# Tuning a minibinder against a Bradyrhizobium histidine kinase

The target was a histidine kinase from Bradyrhizobium, possibly a single domain of it, and the binder was a 93-residue helical miniprotein.

Target sequence: MNINPASRIIAELRPKYEIKIDLDERCFLFPAGKSVSQLLLLSDGHTILIDAVYPFNQARTPPRLAALDLDDAREFGRRLVEAVHTARTQLVGTNGIRISINVIANGYHLQFGDMNAATELFLGTGCIWRVCQGLLRIVDLIAPIESN

Starting binder: GSALRREAEREADRLLGRQKFRDGFYEAPMRRIFERMIERVVETGSFDREFYREYIREFFEIFADGSDEELAEMYAVYREFRLALARIVERRR

Predicted starting complex, target first:
């Protein structure tokens, strides 16, 4: 059995930081086809894990969307802002991580992974800024800019 | 009339025939999206990332007013067809 990188990271992560991002009703995840009520950001100071949380205790283990290093998390936050500002598709990616942010009629479509095997998250229009804020907050907790 | 078109049309029929769209309300718009995707693939011989994004946008232009549960069910059918069409194109390259 092959262990994907996100699963291996979960088994080893001892979180020091946790941020919960509340989402509205227009947030749902595929292939599961379920509403998502929160994103949970967890970090040990090196890796940031992004988990989707279903409402009403529908799953014991949150589905893992991504495992990002600080640079990718910072880029993801920046690209979310760019998607809102320009109304144009944004791509986030370094080795092994690929996220596309697509602008749609009533919100945003996020794809984690390759087009044909991706986990897909739909965010209602009101959720995008909450996601961006959460990403920037957890990055700042881990590596504040003044420590430069 | 190509073999690609016929295979894609059979898959579209299979997926739409399995789904109980609310009294058929969404079936016709979904079939129209599938037909447009097939026509574009037949004409171009490819299914790339730009076409992929355009069809996601079109889906939400048509189905934006559905409930979360309806949207999730409808998108699952659309996604399955999108993936099937991609596989059909790859096999015929």
């Amino acid at each position: 059995m092959n262990i994907n990188p996100a699963s291996r990271i979960i088994a080893e992560l001892r979180p020091k930081y946790e941020i919960k991002i509340d989402l509205d009703e227009r947030c749902f995840l595929f292939p599961a086809g379920k509403s998502v009520s929160q994103l949970l950001l967890l970090s040990d100071g090196h890796t940031i894990l992004i988990d989707a949380v279903y409402p009403f205790n529908q799953a014991r283990t949150p589905p893992r969307l991504a495992a990002l290093d600080l640079d990718d998390a910072r880029e993801f936050g920046r690209r979310l802002v760019e998607a809102v500002h320009t109304a144009r598709t944004q791509l986030v990616g370094t080795n092994g991580i690929r996220i596309s942010i697509n602008v749609i009629a009533n919100g945003y479509h996020l794809q984690f992974g390759d087009m044909n095997a991706a986990t897909e998250l739909f965010l209602g229009t009101g959720c995008i800024w909450r996601v961006c804020q959460g990403l920037l907050r957890i990055v700042d907790l881990i590596a504040p800019i003044e420590s430069n | 009339g190509s073999a690609l078109r016929r295979e894609a049309e059979r898959e579209a029929d299979r997926l739409l025939g399995r789904q109980k769209f609310r009294d058929g309300f969404y079936e016709a718009p979904m079939r129209r999206i599938f037909e447009r995707m097939i026509e574009r693939v037949v004409e171009t011989g490819s299914f790339d990332r730009e076409f992929y994004r355009e069809y996601i946008r079109e889906f939400f232009e048509i189905f934006a007013d559905g409930s979360d549960e309806e949207l999730a069910e409808m998108y699952a059918v659309y996604r399955e067809f999108r993936l099937a069409l991609a596989r059909i194109v790859e096999r015929r390259r």

All structures and binding outcomes here were computed, and none was measured.

The starting design laid its third and fourth helices across the target's strands. From helix 3, Phe60 rested against target Phe28, Ile104 and Phe122, Ile56 against target His109, and Tyr52 hydrogen-bonded to target Gln111. From helix 4, Tyr75 and Arg79 covered target Phe30. Salt bridges joined binder Arg79 and Arg82 to target Glu120, and binder Asp68 to target Arg26.

Each trial mutated the incumbent, the best design up to that point, and was compared with it.

## Trial 1: p.Asp68Glu + p.Leu83Phe

Predicted binding to the target dropped with p.Asp68Glu + p.Leu83Phe. Asp68, in helix 4, had formed a salt bridge with target Arg26, whereas glutamate only grazed Arg26 and Phe28. Phe83 lay against target Asn116 much as leucine had, and binder Arg49 picked up target Met115. The lost bridge may have contributed, since keeping a charge does not preserve its geometry, but neither mutation was tested alone. The starting design remained the incumbent.

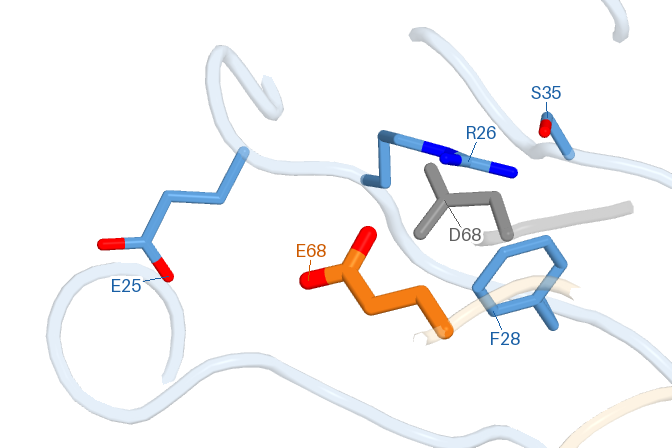
Binder p.Asp68Glu beside target Glu25, Arg26, Phe28 and Ser35, with the old side chain gray, the new one orange and target residues blue. These views use one predicted model apiece and draw its polar contacts as dashes; the text follows the consensus of the predictions, so the two can differ.

## Trial 2: p.Ala64Pro + p.Asp65Trp

Within the binder, p.Ala64Pro + p.Asp65Trp decreased the predicted affinity. Both positions lay in the loop between helices 3 and 4, where Ala64 had brushed target Arg26 and Asn106 and Asp65 had no lasting contact. The variant could not be placed reliably on the target. Proline restricts the backbone and tryptophan adds bulk, so either might have disturbed the loop. Both were discarded.

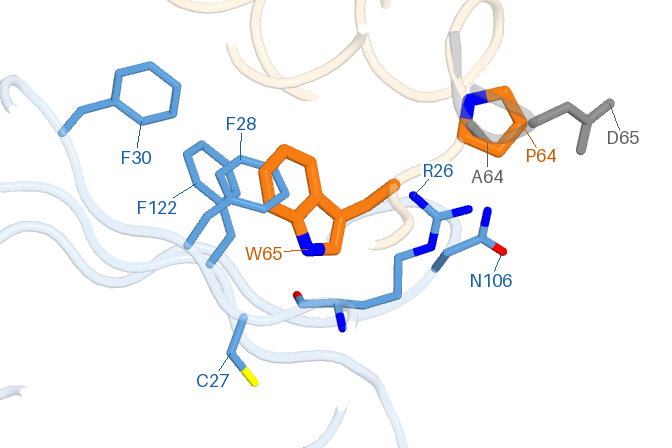
Binder p.Ala64Pro + p.Asp65Trp, laid onto the earlier design's pose, near target Arg26, Phe28, Phe30 and Asn106.

## Trial 3: p.Ala64Tyr + p.Leu83Phe

When p.Ala64Tyr + p.Leu83Phe was introduced, the modelled complex was weaker. Tyr64 reached target Ala105 and Asn106, hydrogen-bonding to the latter and, through the backbone, to target Arg26. However, Phe83 left target Asn116 and only skimmed Met115, while binder Phe60 lost target Phe28. New contacts in the loop apparently did not make up for losses elsewhere, and the incumbent stayed.

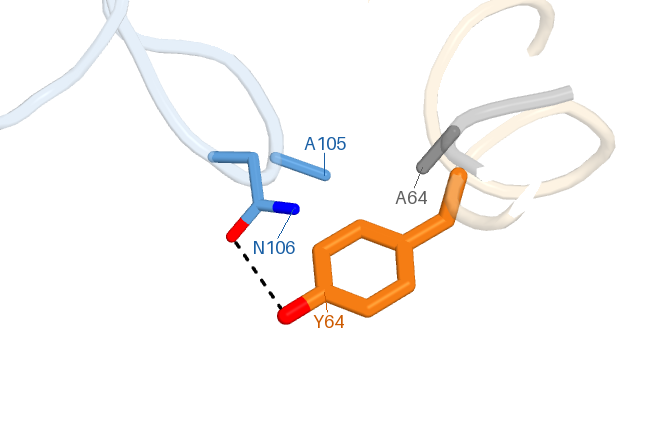
Binder p.Ala64Tyr with target Ala105 and Asn106.

## Trial 4: p.Phe60Ile + p.Arg82Lys

Judged against the incumbent, the predicted hold of p.Phe60Ile + p.Arg82Lys was far looser. No dependable pose emerged, so only the old contacts offered clues. Phe60 had spanned target Phe28, Ile104 and Phe122, a patch that the smaller, branched isoleucine may fill poorly. Arg82 had paired with target Glu120, and lysine keeps the charge but lacks arginine's broad hydrogen-bonding group. Either could have mattered, and neither was kept.

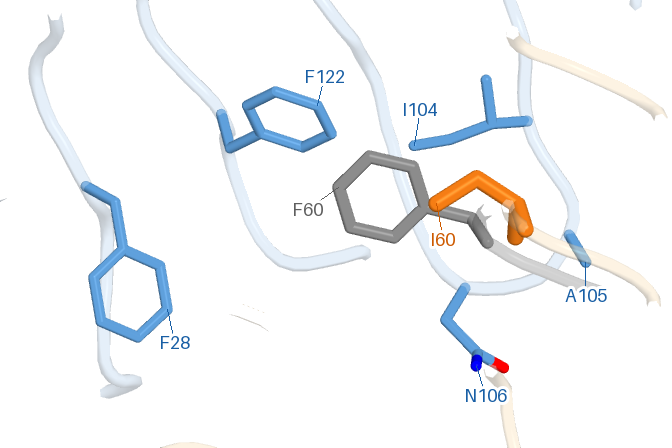
Binder p.Phe60Ile among target Phe28, Ile104, Ala105, Asn106 and Phe122.

## Trial 5: p.Asp68Ser + p.Arg79Pro

According to the prediction, p.Asp68Ser + p.Arg79Pro made the binder much worse at holding the target. Its placement was again uncertain. Serine could not reproduce the Asp68 salt bridge to target Arg26. Arg79 had lain across target Phe30 and Pro31, bonded to the Ala118 backbone and paired with Glu120. Proline offers none of that reach or charge and tends to break helices, making it a plausible but unproven cause. The pair was dropped.

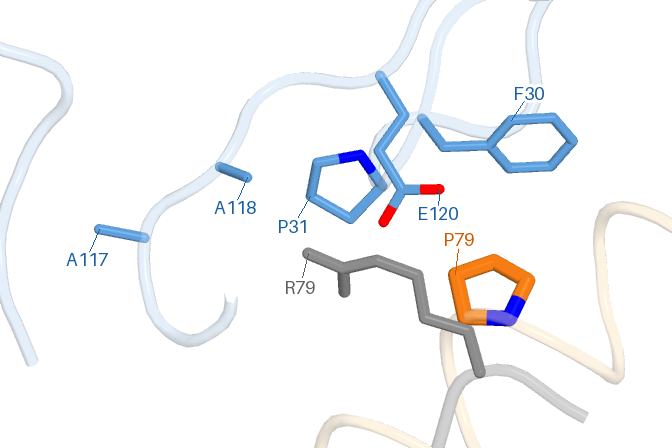
Binder p.Arg79Pro facing target Phe30, Pro31, Ala117, Ala118 and Glu120.

## Trial 6: p.Ala72Ile

Predicted binding rose sharply with p.Ala72Ile. Alanine, in helix 4, had hardly reached target Phe30 and Gly33, while isoleucine nestled against both and against Phe28. Binder Asp68 also gained contact with target Phe28, although binder Phe60 lost it. This mutation came alone, so the gain could be credited to it. The larger nonpolar side chain probably filled a gap over the aromatic rings, where the target's glycine left room. The variant became the incumbent.

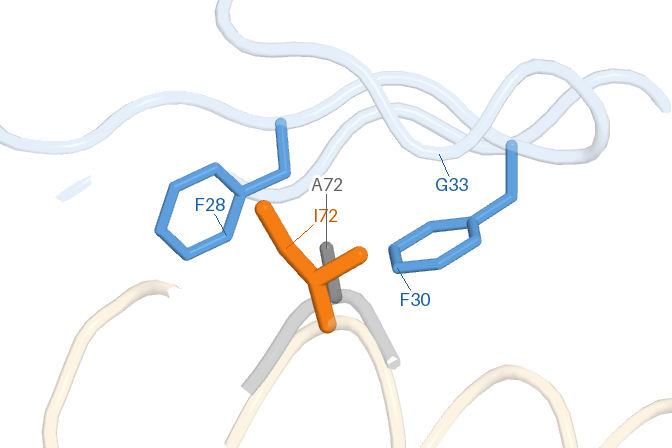
Binder p.Ala72Ile with target Phe28, Phe30 and Gly33.

## Trial 7: p.Tyr52Lys + p.Asp68Gln

The p.Tyr52Lys + p.Asp68Gln change increased the binder's computed affinity. Gln68 gave up the salt bridge but stayed against target Arg26 and Phe28, and hydrogen-bonded to target Ser35 and the backbone of Glu25 and Cys27. Unlike aspartate or glutamate, its amide can donate hydrogen bonds, which may suit this site.

In helix 3, Lys52 lost tyrosine's contacts with target Gln111 and Met115 and merely brushed Asn116. Binder Arg53 and Arg57 gained hydrogen bonds to target Asn102, and Arg57 met target Val103, while binder Arg79 lost its bond to target Ala118. The two contributions could not be separated, and both mutations were carried forward.

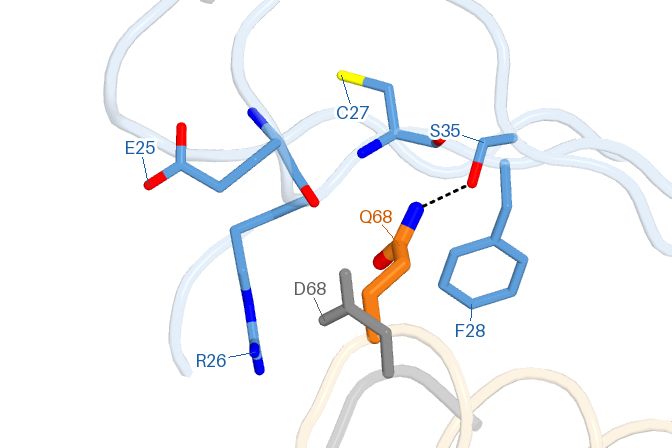
Binder p.Asp68Gln with target Glu25, Arg26, Cys27, Phe28 and Ser35.

## Trial 8: p.Arg49Leu + p.Glu61Asp

With p.Arg49Leu + p.Glu61Asp introduced, the predicted complex was essentially no different in strength. Both sat in helix 3. Arg49 had by now formed a salt bridge with target Asp114, which leucine replaced with simple contact. Asp61 skimmed target Ala105, as glutamate had. The bridge appeared dispensable, and the incumbent was retained.

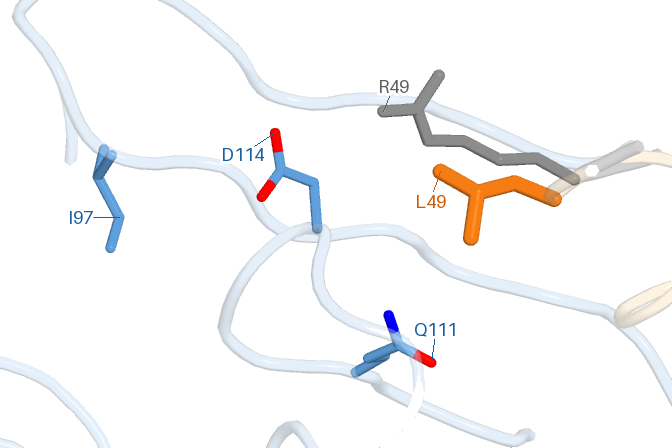
Binder p.Arg49Leu near target Ile97, Gln111 and Asp114.

## Trial 9: p.Asp48Thr + p.Arg53Asn

Against the incumbent, p.Asp48Thr + p.Arg53Asn had a firmer predicted hold. Position 48, in the loop before helix 3, made no persistent target contact before or after. Asn53 kept arginine's contact and backbone hydrogen bond with target Asn102 but let go of Thr89. Nearby, binder Phe47 settled against target Asn116 and binder Arg49 against target Leu91. The pair may have let this end of the helix sit more snugly, though the direct contacts did not explain the gain. Both joined the incumbent.

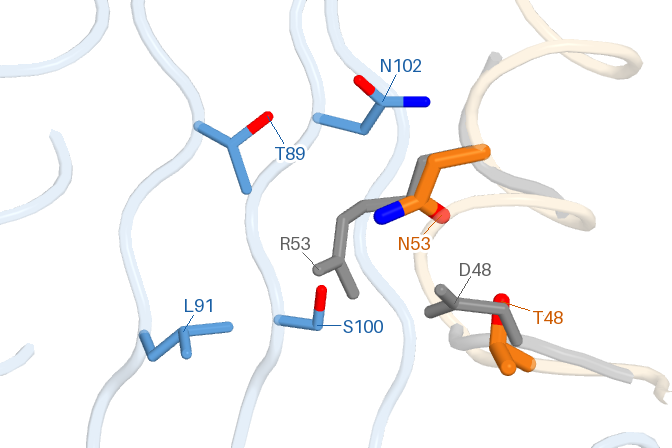
Binder p.Asp48Thr + p.Arg53Asn near target Thr89, Leu91, Ser100 and Asn102.

## Trial 10: p.Ala64Val

The prediction rated p.Ala64Val about equal at holding the target. Valine touched target Ala105 in place of the loop's backbone hydrogen bond to target Arg26, and binder Gln68 lost its bond to the target Glu25 backbone. A small nonpolar gain seemed to offset the polar losses. Alanine stayed.

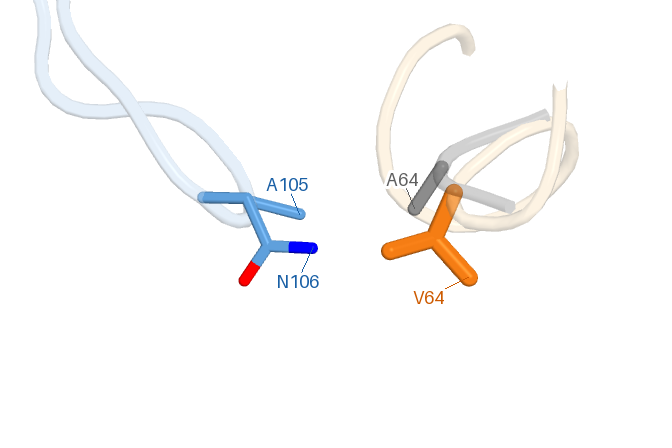
Binder p.Ala64Val beside target Ala105 and Asn106.

## Trial 11: p.Ile56Ala + p.Phe60Tyr

Computed binding fell with p.Ile56Ala + p.Phe60Tyr. Ile56 had leaned on target His109, which alanine scarcely reached. Tyr60 retained the phenylalanine's partners, target Phe28, Ile104 and Phe122. Binder Asn53 gained hydrogen bonds to target Ser100 and Gln111, but binder Phe47 lost target Asn116 and Arg49 lost target Leu91 and Asp114. A gap at position 56 or a hydroxyl in a nonpolar patch could have been responsible. The incumbent stood.

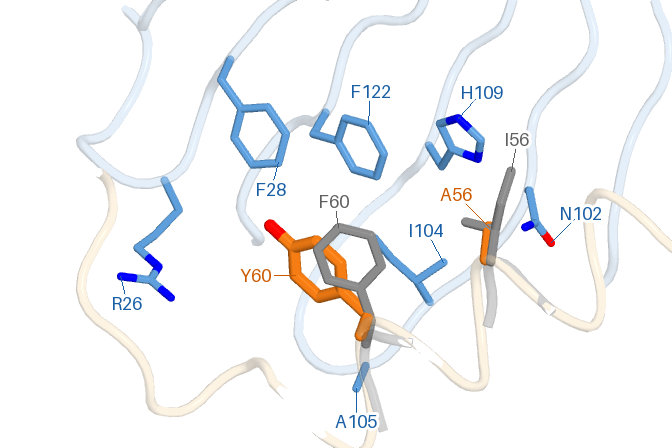
Binder p.Ile56Ala + p.Phe60Tyr with target Phe28, Asn102, Ile104, His109 and Phe122.

## Trial 12: p.Pro29Gln + p.Arg49Gln

The p.Pro29Gln + p.Arg49Gln change did not appreciably alter predicted affinity. Position 29, in helix 2, stayed clear of the target. Gln49 traded target Leu91, Ile97 and Asp114 for contact with Met115 and a hydrogen bond to Gln111. Binder Lys52 gained a bond to the target Met115 backbone, while binder Phe47, Arg79 and Arg82 lost contacts around target Asn116 and Ala117. Position 49 again looked tolerant, and neither mutation was adopted.

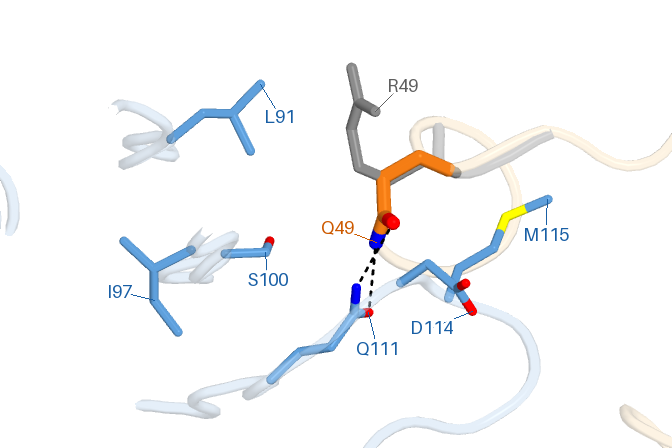
Binder p.Arg49Gln near target Leu91, Ile97, Gln111, Asp114 and Met115.

## Trial 13: p.Lys52Glu + p.Leu71Phe

When p.Lys52Glu + p.Leu71Phe was introduced, the modelled complex was much weaker. Glu52 kept the hydrogen bond that lysine now made to target Gln111 and added Met115. Phe71, in helix 4, kept target Phe28 and added Phe122. Binder Arg49 shifted from target Leu91 and Asp114 to Gln111 and Met115, Phe47 lost target Asn116, and Arg57 bonded to target Thr89. These contacts did not account for so large a drop. Repulsion from target Asp114 or crowding by the new ring were possibilities. The variant was set aside.

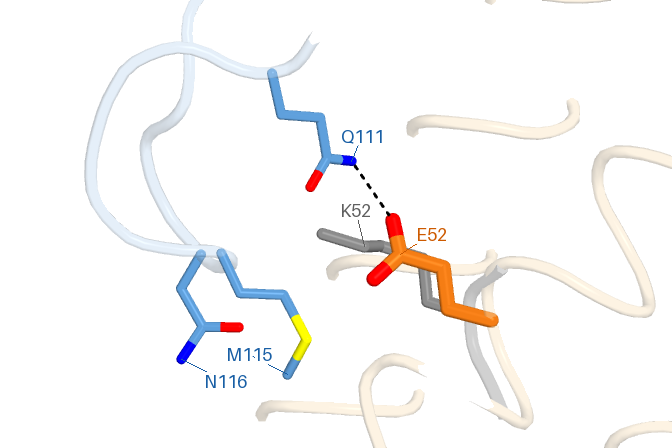
Binder p.Lys52Glu with target Gln111, Met115 and Asn116.

## Trial 14: p.Phe47Ala + p.Phe60Gly

Compared with the incumbent, p.Phe47Ala + p.Phe60Gly was predicted to hold far more loosely. Ala47 no longer reached target Asn116. Gly60 abandoned target Phe28, Ile104 and Phe122 and only grazed Ala105. Binder Arg49 also lost target Leu91, and Asn53 lost target Asn102. Removing both rings probably hollowed out the interface, and glycine may have loosened helix 3. Both phenylalanines stayed.

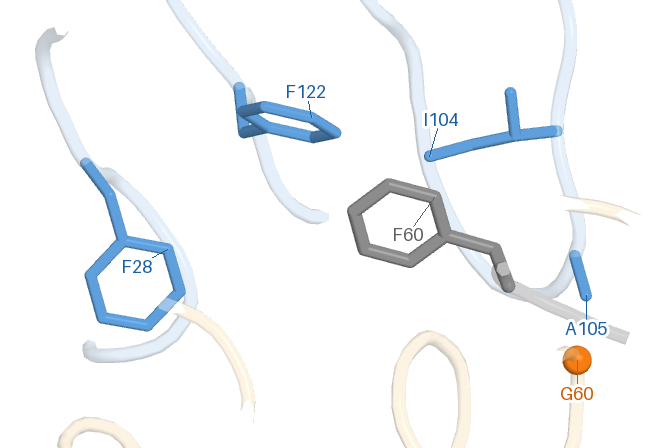
Binder p.Phe60Gly facing target Phe28, Ile104, Ala105 and Phe122.

## Trial 15: p.Met30Leu

According to the prediction, p.Met30Leu left the binder's hold about the same. Neither side chain at this helix 2 position engaged the target consistently, which fitted the neutral outcome of a conservative swap. The incumbent was unchanged.

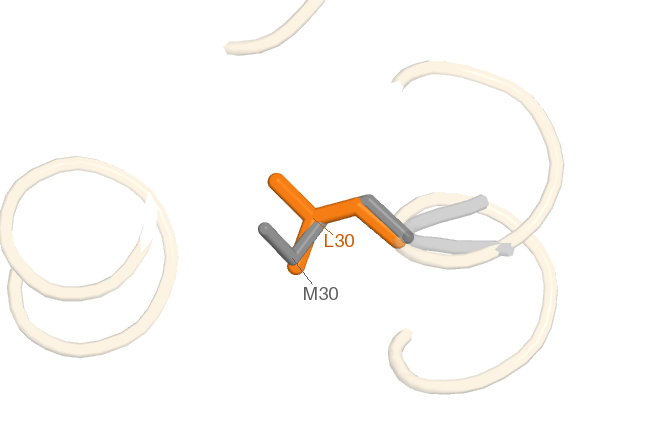
Binder p.Met30Leu, with no target residue close enough to be drawn.

## The resulting design

The best design came from trial 9 and carried p.Asp48Thr + p.Tyr52Lys + p.Arg53Asn + p.Asp68Gln + p.Ala72Ile. Its predicted binding was far better than the start's, and its interface was modelled with confidence.

Final binder: GSALRREAEREADRLLGRQKFRDGFYEAPMRRIFERMIERVVETGSFTREFKNEYIREFFEIFADGSQEELIEMYAVYREFRLALARIVERRR

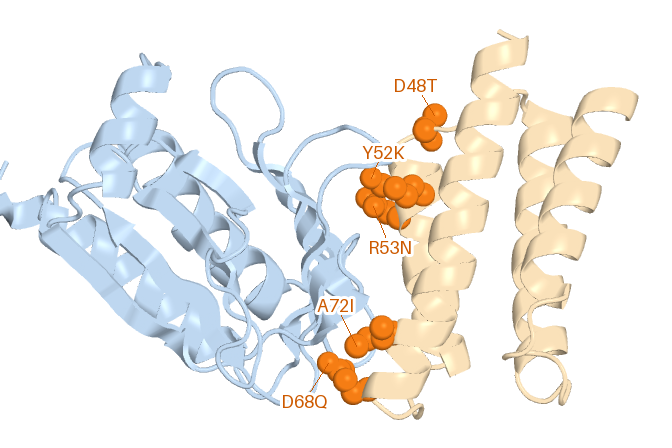
The whole final complex, with the target pale blue, the binder pale orange and side chains that differ from the start as orange spheres.

## What this target wants from a binder

The predictions favored nonpolar cover over target Phe28, Phe30, Ile104 and Phe122. The clearest evidence was for isoleucine at binder position 72. Phe60, Leu71 and Tyr75 completed that cover, with Ile56 against target His109. Every variant that replaced Phe60 fared worse, although each carried a second mutation.

Around that core, the favored design placed Gln68 by the target's Glu25 to Cys27 loop and Ser35, Asn53 and Arg57 at target Asn102, Lys52 at target Gln111, and Arg79 and Arg82 at target Glu120. Binder Phe47 and Leu83 rested against target Asn116. Binder positions 29, 30, 49 and 61 tolerated the substitutions tried, and position 64 tolerated valine.

On evidence from paired mutations, the predictions disfavored shrinking binder positions 56 and 60, proline in helix 4 or the preceding loop, and combining an acid at 52 with a ring at 71. Extra contacts alone did not ensure better predicted binding.